User: The target is the Mor transcription activator family protein from the Burkholderia cepacia complex.

Target sequence: MSTPRTLLDMVAIIGVEASLQLVAHFGGSTLEIPADPFGRGKNAFANLECALGHDAAVKLCKAYAYERVYVPRRAAELRAQRNQKIVREFNAGVSVPELTKRHRLSDRWVWRILKSTSLEPQQSQLPLFE

Starting minibinder: MSLREQMEEFAEEFADAGRARLAAGEYDEFPAAVREDMHEALVEMIEAAIGDPDESLAEKVALLEEFLRELMRTERELIEEAEALEEEED

Folding the sequences together gives this model.
């Protein structure tokens, strides 16, 4: 049974530069990792090699042969959604200590979010419906 | 905000989240929780680097390497603190 892999795990194997290219080229995709550059996997390997370079593609294939690897995307959107939810909850009367527990942030950081998000009134007039 | 400033913000948020977990007494599976927070911080920093129009690739790589060193240092400190607090509870 293959274990889900994180970007943090992949950085340890292929390095920062290749990981940056991995996200740039494949962000939001699930990759089926070939075992080697030959046979049935050669087109998939070529795509990895084109994006990451030969050495990184080989390392990825050795570490994750035949695994499905999700390449993350949209962290900025999720962060914005989280921040808008924090503001919405605060305006609805949720205390800062409760916000820190719900969202796993320090009270200092919650206040930073509230100040930075609440000071953009045209954006706050058009909240995302969630 | 510059890429360096974003890096500093993401690292600070990671550290504050770990300290908030300790202050709340959330010691169960703490190393895994810190690793999950590190993953989220790393994804945010990589996406910020991809979106940055000003820094060269070499500069982005250097900043990301610096970022990872800082996250790992903070992770070690957080885990050591959690272990000390768990000993006091036993």
């Amino acid at each position: 049974m293959s274990t889900p892999r994180t970007l943090l795990d992949m950085v340890a194997i292929i390095g920062v530069e290749a990981s940056l290219q991995l996200v740039a080229h494949f962000g939001g995709s699930t990759l089926e990792i070939p075992a080697d550059p030959f046979g049935r996997g050669k087109n998939a390997f070529a795509n990895l090699e084109c994006a990451l370079g030969h050495d990184a593609a080989v390392k990825l294939c050795k570490a994750y042969a035949y695994e499905r690897v999700y390449v993350p995307r949209r962290a900025a959107e999720l962060r914005a959604q989280r921040n808008q939810k924090i503001v919405r909850e605060f305006n609805a009367g949720v205390s800062v200590p409760e916000l820190t527990k719900r969202h796993r942030l320090s009270d200092r950081w919650v206040w930073r979010i509230l100040k930075s998000t609440s000071l953009e009134p045209q954006q706050s007039q058009l909240p995302l419906f969630e | 905000m510059s890429l360096r400033e974003q890096m500093e913000e993401f690292a600070e948020e990671f550290a504050d989240a770990g300290r908030a977990r300790l202050a709340a007494g959330e010691y169960d599976e703490f190393p895994a929780a810190v690793r999950e927070d590190m993953h989220e911080a790393l994804v945010e920093m990589i996406e910020a680097a991809i979106g940055d129009p000003d820094e060269s690739l070499a500069e982005k790589v250097a900043l990301l390497e610096e970022f990872l060193r800082e996250l790992m240092r903070t992770e070690r400190e957080l885990i050591e603190e959690a272990e000390a607090l768990e000993e006091e509870e036993d």

All structures and outcomes here are computational predictions, assessed at the binding interface rather than measured.

What does the binder mutation E55L do in the first round?

Model: Predicted binding stays about the same. Position 55 lies in a loop, where neither side chain makes steady contact with the target. The starting design remains the parent sequence.

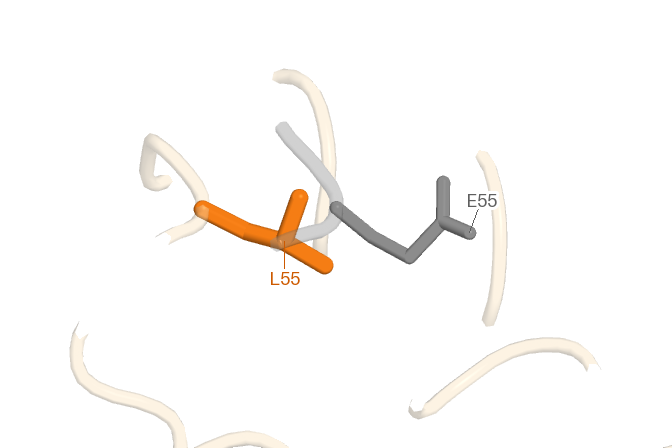
E55L, with the old side chain gray and the new one orange; target residues, blue in these close-ups, are too distant to appear. In every panel, a dashed line is a polar contact in that particular model; a bond that most other predictions lack is treated as absent in the text.

User: What about E13L with L57F?

Model: The pair is expected to make a weaker binder. In helix 1, E13 forms salt bridges with target R79 and R82 and a hydrogen bond to W109. Leucine trades these for packing against R108, W109 and R112. In helix 3, F57 extends its reach from target E17 to L20 and Q21. Losing the charge pairing may be the cost, but the mutations are not separated.

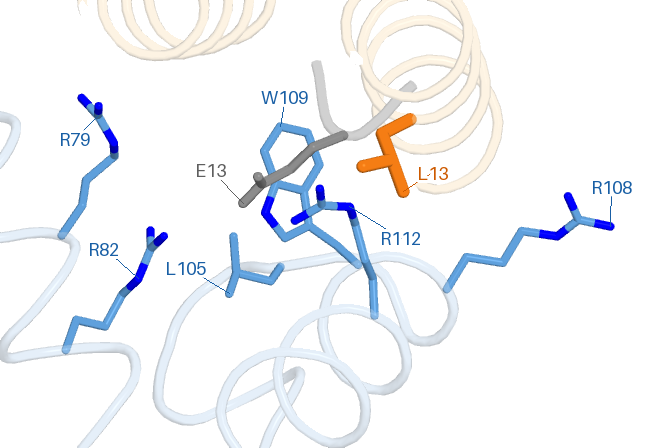
E13L near target R79, R82, R108, W109 and R112.

User: And A17S?

Model: This is expected to be a stronger binder, and it becomes the parent sequence. Alanine in helix 1 only grazes target R104, whereas serine hydrogen-bonds to its backbone. That bond plausibly accounts for the gain, even though binder E12 and D16 lose their salt bridges to target R108.

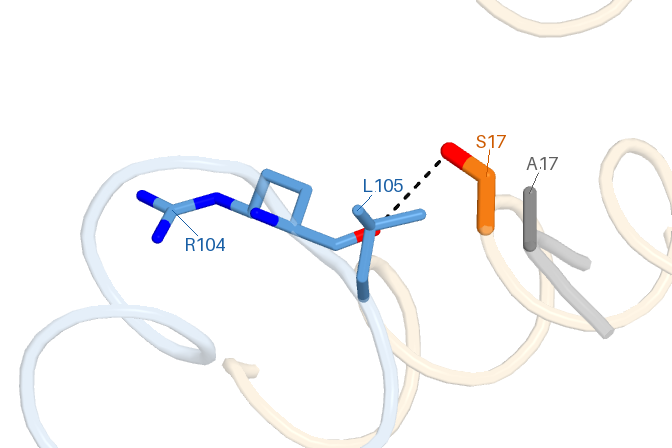
A17S beside target R104 and L105.

User: How does V43W fare?

Model: A weaker binder is expected. Valine in helix 2 sits against target L7, P72 and A75, and tryptophan meets the same residues. Its large ring finds no new partner and may fit awkwardly, though the contacts alone don't explain the drop.

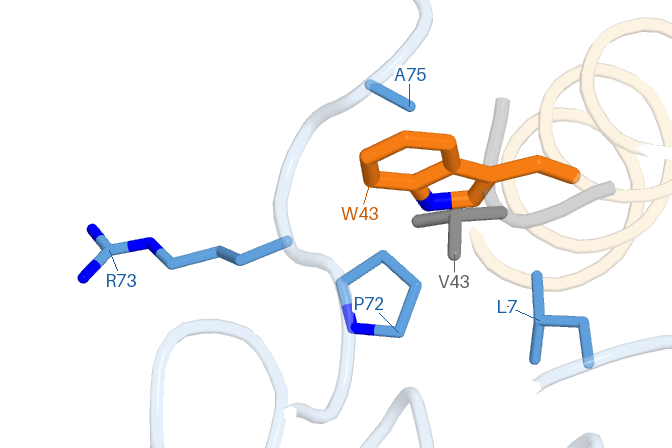
V43W among target L7, P72 and A75.

User: What happens with E13D?

Model: It is expected to be a weaker binder. Aspartate keeps the charge and still touches target W109, but loses the hydrogen bond to it, the contact with L105 and the salt bridges to R79 and R82. The shorter side chain may be less well placed for these partners.

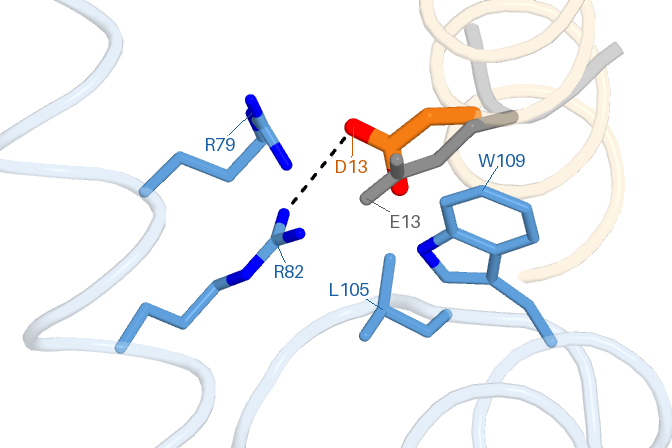
E13D with target R79, R82, L105 and W109.

User: What about D16T together with E26W?

Model: The result is expected to be a far weaker binder. In the parent sequence, D16 in helix 1 hydrogen-bonds to target S106, while loop residue E26 pairs with target R104. Both acids are removed, and the variant has no reliable predicted placement, so its new contacts and each mutation's share are unknown.

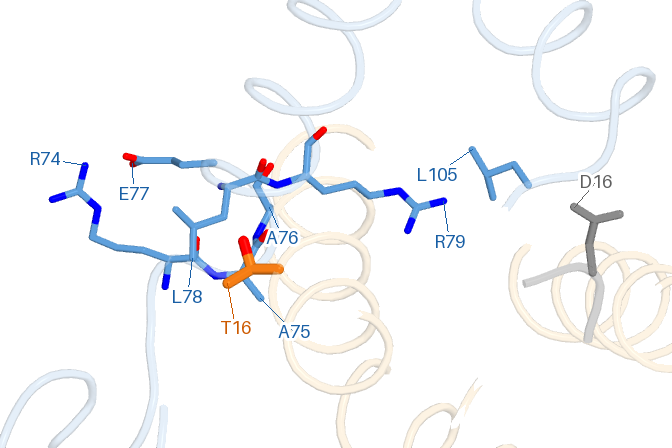
D16T, with the variant overlaid on the parent pose, near target R74, A75, A76, R79 and L105.

User: And D16F alone?

Model: That is expected to give a weaker binder. Phenylalanine lies against target R104, L105 and S106, but gives up aspartate's hydrogen bonds to S106 and its contact with W109. Nonpolar packing seems a poor substitute at this polar spot.

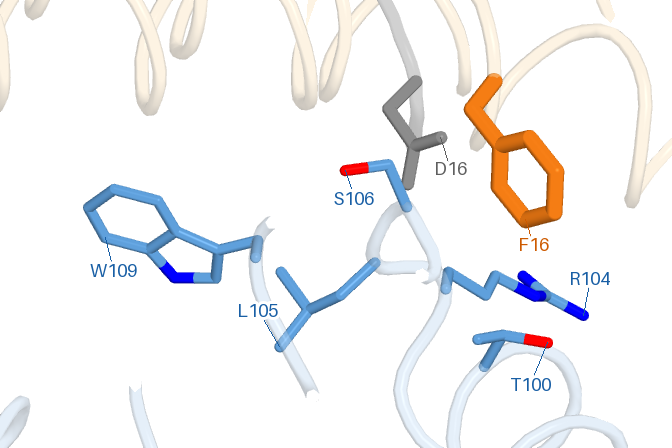
D16F near target R104, L105, S106 and W109.

User: What do A20V and V43M do together?

Model: Expected binding hardly changes, so the parent sequence stays. In helix 1, V20 adds target R104 and S106 to alanine's contact with L105. M43 keeps target L7 and P72 but loses A75. The mutations could each be neutral or could offset one another.

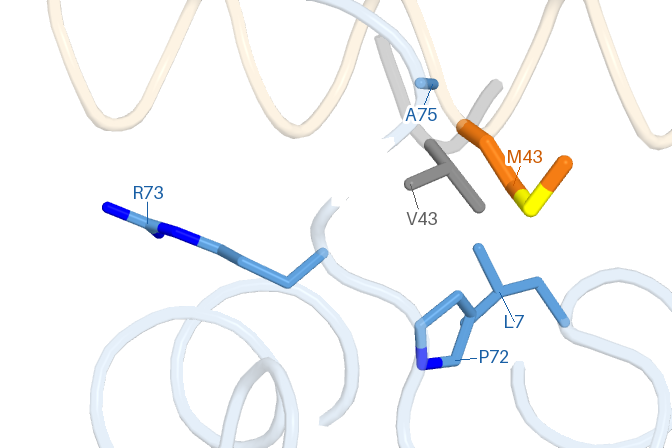
V43M near target L7, P72 and A75.

User: How about E44W?

Model: A stronger binder is expected, and W44 is carried forward. Glutamate in helix 2 touches target A75 and A76 and forms a salt bridge with R79. Tryptophan rests against A75 and R79, while binder E9 picks up a salt bridge to that arginine. Aromatic rings pack well against arginine, so R79 may benefit from having both a broad surface and a charge partner.

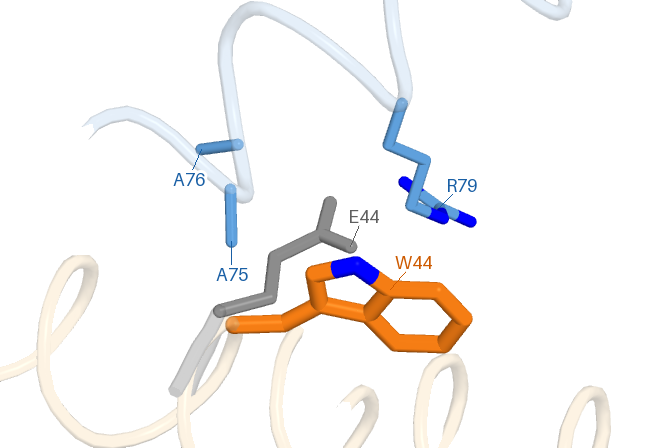
E44W beside target A75, A76 and R79.

User: What does F10L do?

Model: It is expected to be a much weaker binder. F10 in helix 1 also lies against target R79, and with leucine the prediction cannot place the binder with confidence. The flat ring may be needed to cradle the arginine or support the binder's fold.

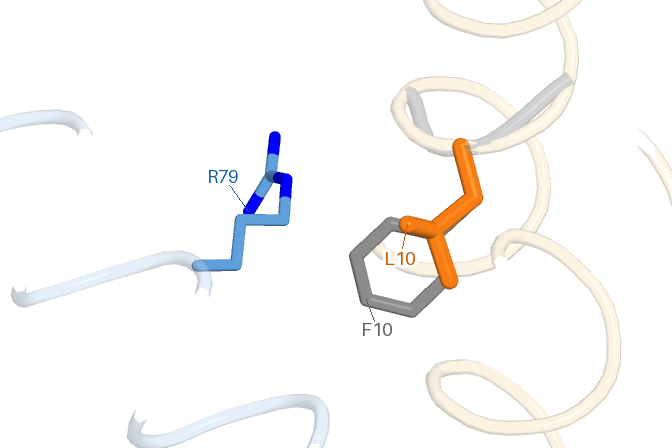
F10L near target R79, with the variant overlaid on the parent pose.

User: And H39N with E47S?

Model: Together they are expected to make a stronger binder, which becomes the parent sequence. Both sit in helix 2. H39 hydrogen-bonds to the backbone of target L7, and asparagine bonds to that of L8 as well. S47 gives up glutamate's contacts with target R73 and R74 but keeps the backbone bonds to A75 and A76. Binder V43 and I46 also gain packing against target L7 and L20, respectively. Compact polar side chains may let the helix settle better, though neither mutation can be credited alone.

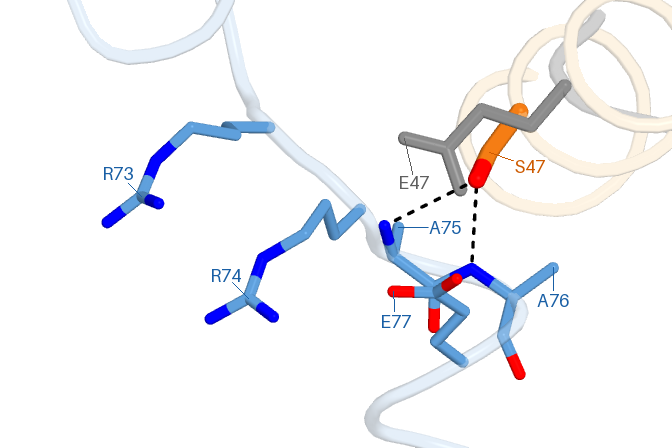
E47S beside target R73, R74, A75 and A76.

User: What about D16L?

Model: Leucine here is expected to yield a weaker binder. In the current parent sequence, D16 hydrogen-bonds to target S106 and forms a salt bridge with R108. Leucine merely touches R108 and W109. As with phenylalanine, losing polar bonding is the likely cost.

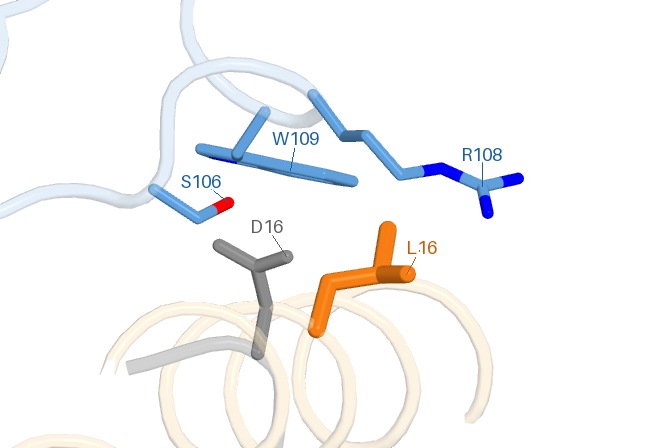
D16L with target S106, R108 and W109.

User: How does A20H fare?

Model: It is expected to bind about as well as the parent sequence, which is retained. Alanine just brushes target S106, while histidine lies against L105 and S106. The extra contact appears to add little.

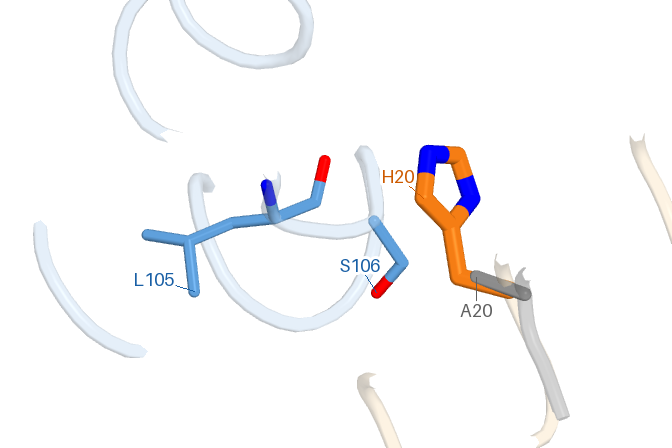
A20H beside target L105 and S106.

User: And E13S?

Model: The expectation is a weaker binder. Serine has no steady target contact, losing glutamate's bonds to R79, R82 and W109. The binder shifts: its E9 and F10 leave target R79, while its E40, V43 and W44 meet target R74. This suggests that E13 helps anchor helix 1.

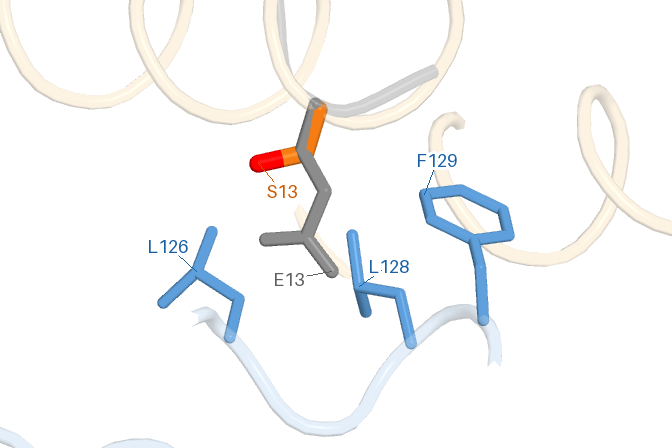
E13S, with the parent binder overlaid on the new pose, near target L126, L128 and F129.

User: What happens with L42W and W44D?

Model: This combination is expected to be a weaker binder. In helix 2, L42 touches target L8, and tryptophan additionally reaches L7, V11 and V16. D44 forms a salt bridge with target R79, but tryptophan's packing on A75 and R79 disappears, as does binder E9's bridge to R79. That fits a preference for a ring at 44, although W42 could also be responsible.

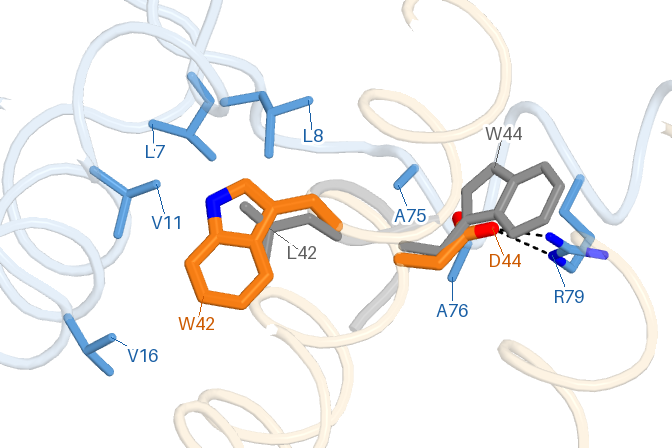
L42W and W44D with target L7, L8, V11, V16, A75 and R79.

User: What about E13K?

Model: A far weaker binder is expected. Lysine makes no steady target contact, the binder moves, and its E9 and F10 lose target R79. A positive charge is probably repelled where glutamate pairs with R79 and R82.

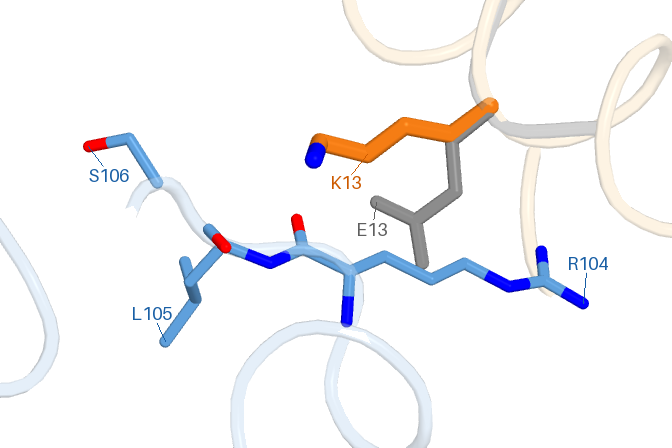
E13K, with the parent binder overlaid on the new pose, near target R104, L105 and S106.

User: What does E13D do in the current parent sequence?

Model: Again, it is expected to be a weaker binder. This time aspartate keeps the salt bridges to target R79 and R82 and the hydrogen bond to W109, so the contacts don't explain the decline. Glutamate's extra length may simply give better geometry.

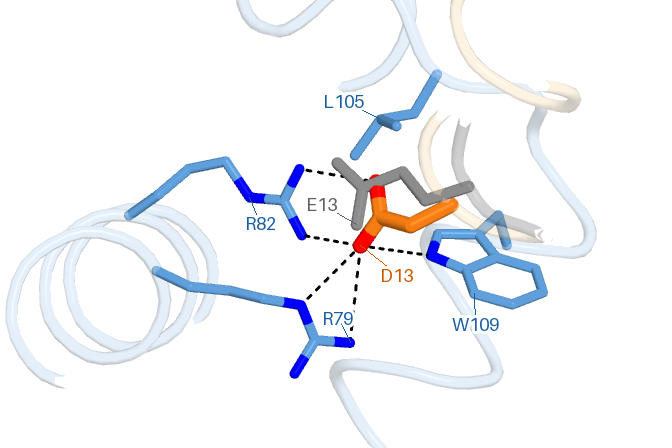
E13D with target R79, R82, L105 and W109.

User: And A20G?

Model: Predicted binding is essentially unchanged, and the mutation is not kept. Glycine loses only alanine's faint contact with target S106, consistent with position 20 contributing little.

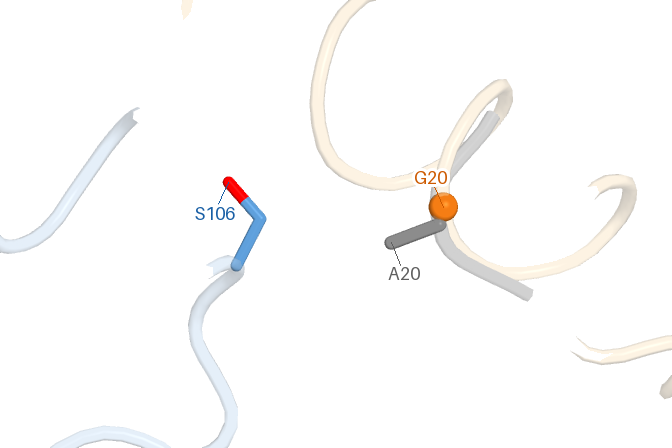
A20G beside target S106.

User: Which design is best overall, and what does this target want?

Model: The best carries A17S, H39N, E44W and E47S, and is expected to be a far stronger binder than the starting design.

Final sequence: MSLREQMEEFAEEFADSGRARLAAGEYDEFPAAVREDMNEALVWMISAAIGDPDESLAEKVALLEEFLRELMRTERELIEEAEALEEEED

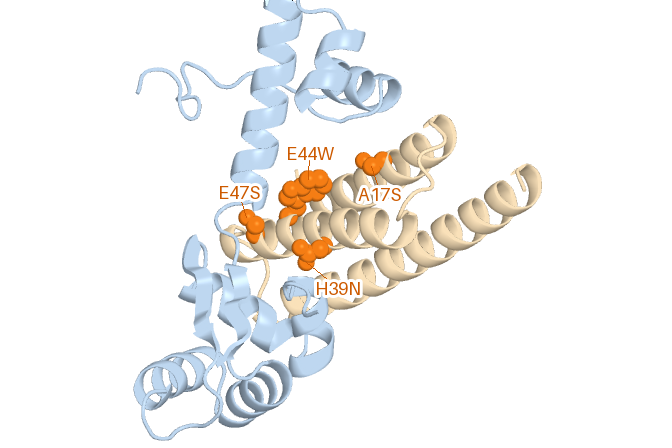
The final complex, with the target pale blue, the binder pale orange and the mutated side chains as orange spheres.

The predictions favor acids on helix 1 facing the target's arginines. Binder E13 pairs with target R79 and R82 and bonds to W109, while D16 engages S106 and R108. Binder E9 and E12 add bridges to target R79 and R112, respectively. Aromatic rings at binder positions 10 and 44 are favored against R79.

Small polar side chains suit the target's exposed backbone: binder N39 at L7 and L8, and S47 at A75 and A76, favored as a pair. Serine is also preferred at binder position 17, though its bond to target R104 is not evident in the final complex.

Nonpolar binder residues L42, V43, I46, I50 and L64 cover the target patch that includes L7, L8, V16, L20, V23 and P72, though most are little explored. Binder positions 20 and 55 appear tolerant.

The predictions disfavor shortening, neutralizing or reversing the charge of binder E13, placing hydrophobic residues at 16, swapping F10 for leucine, and enlarging V43 to tryptophan.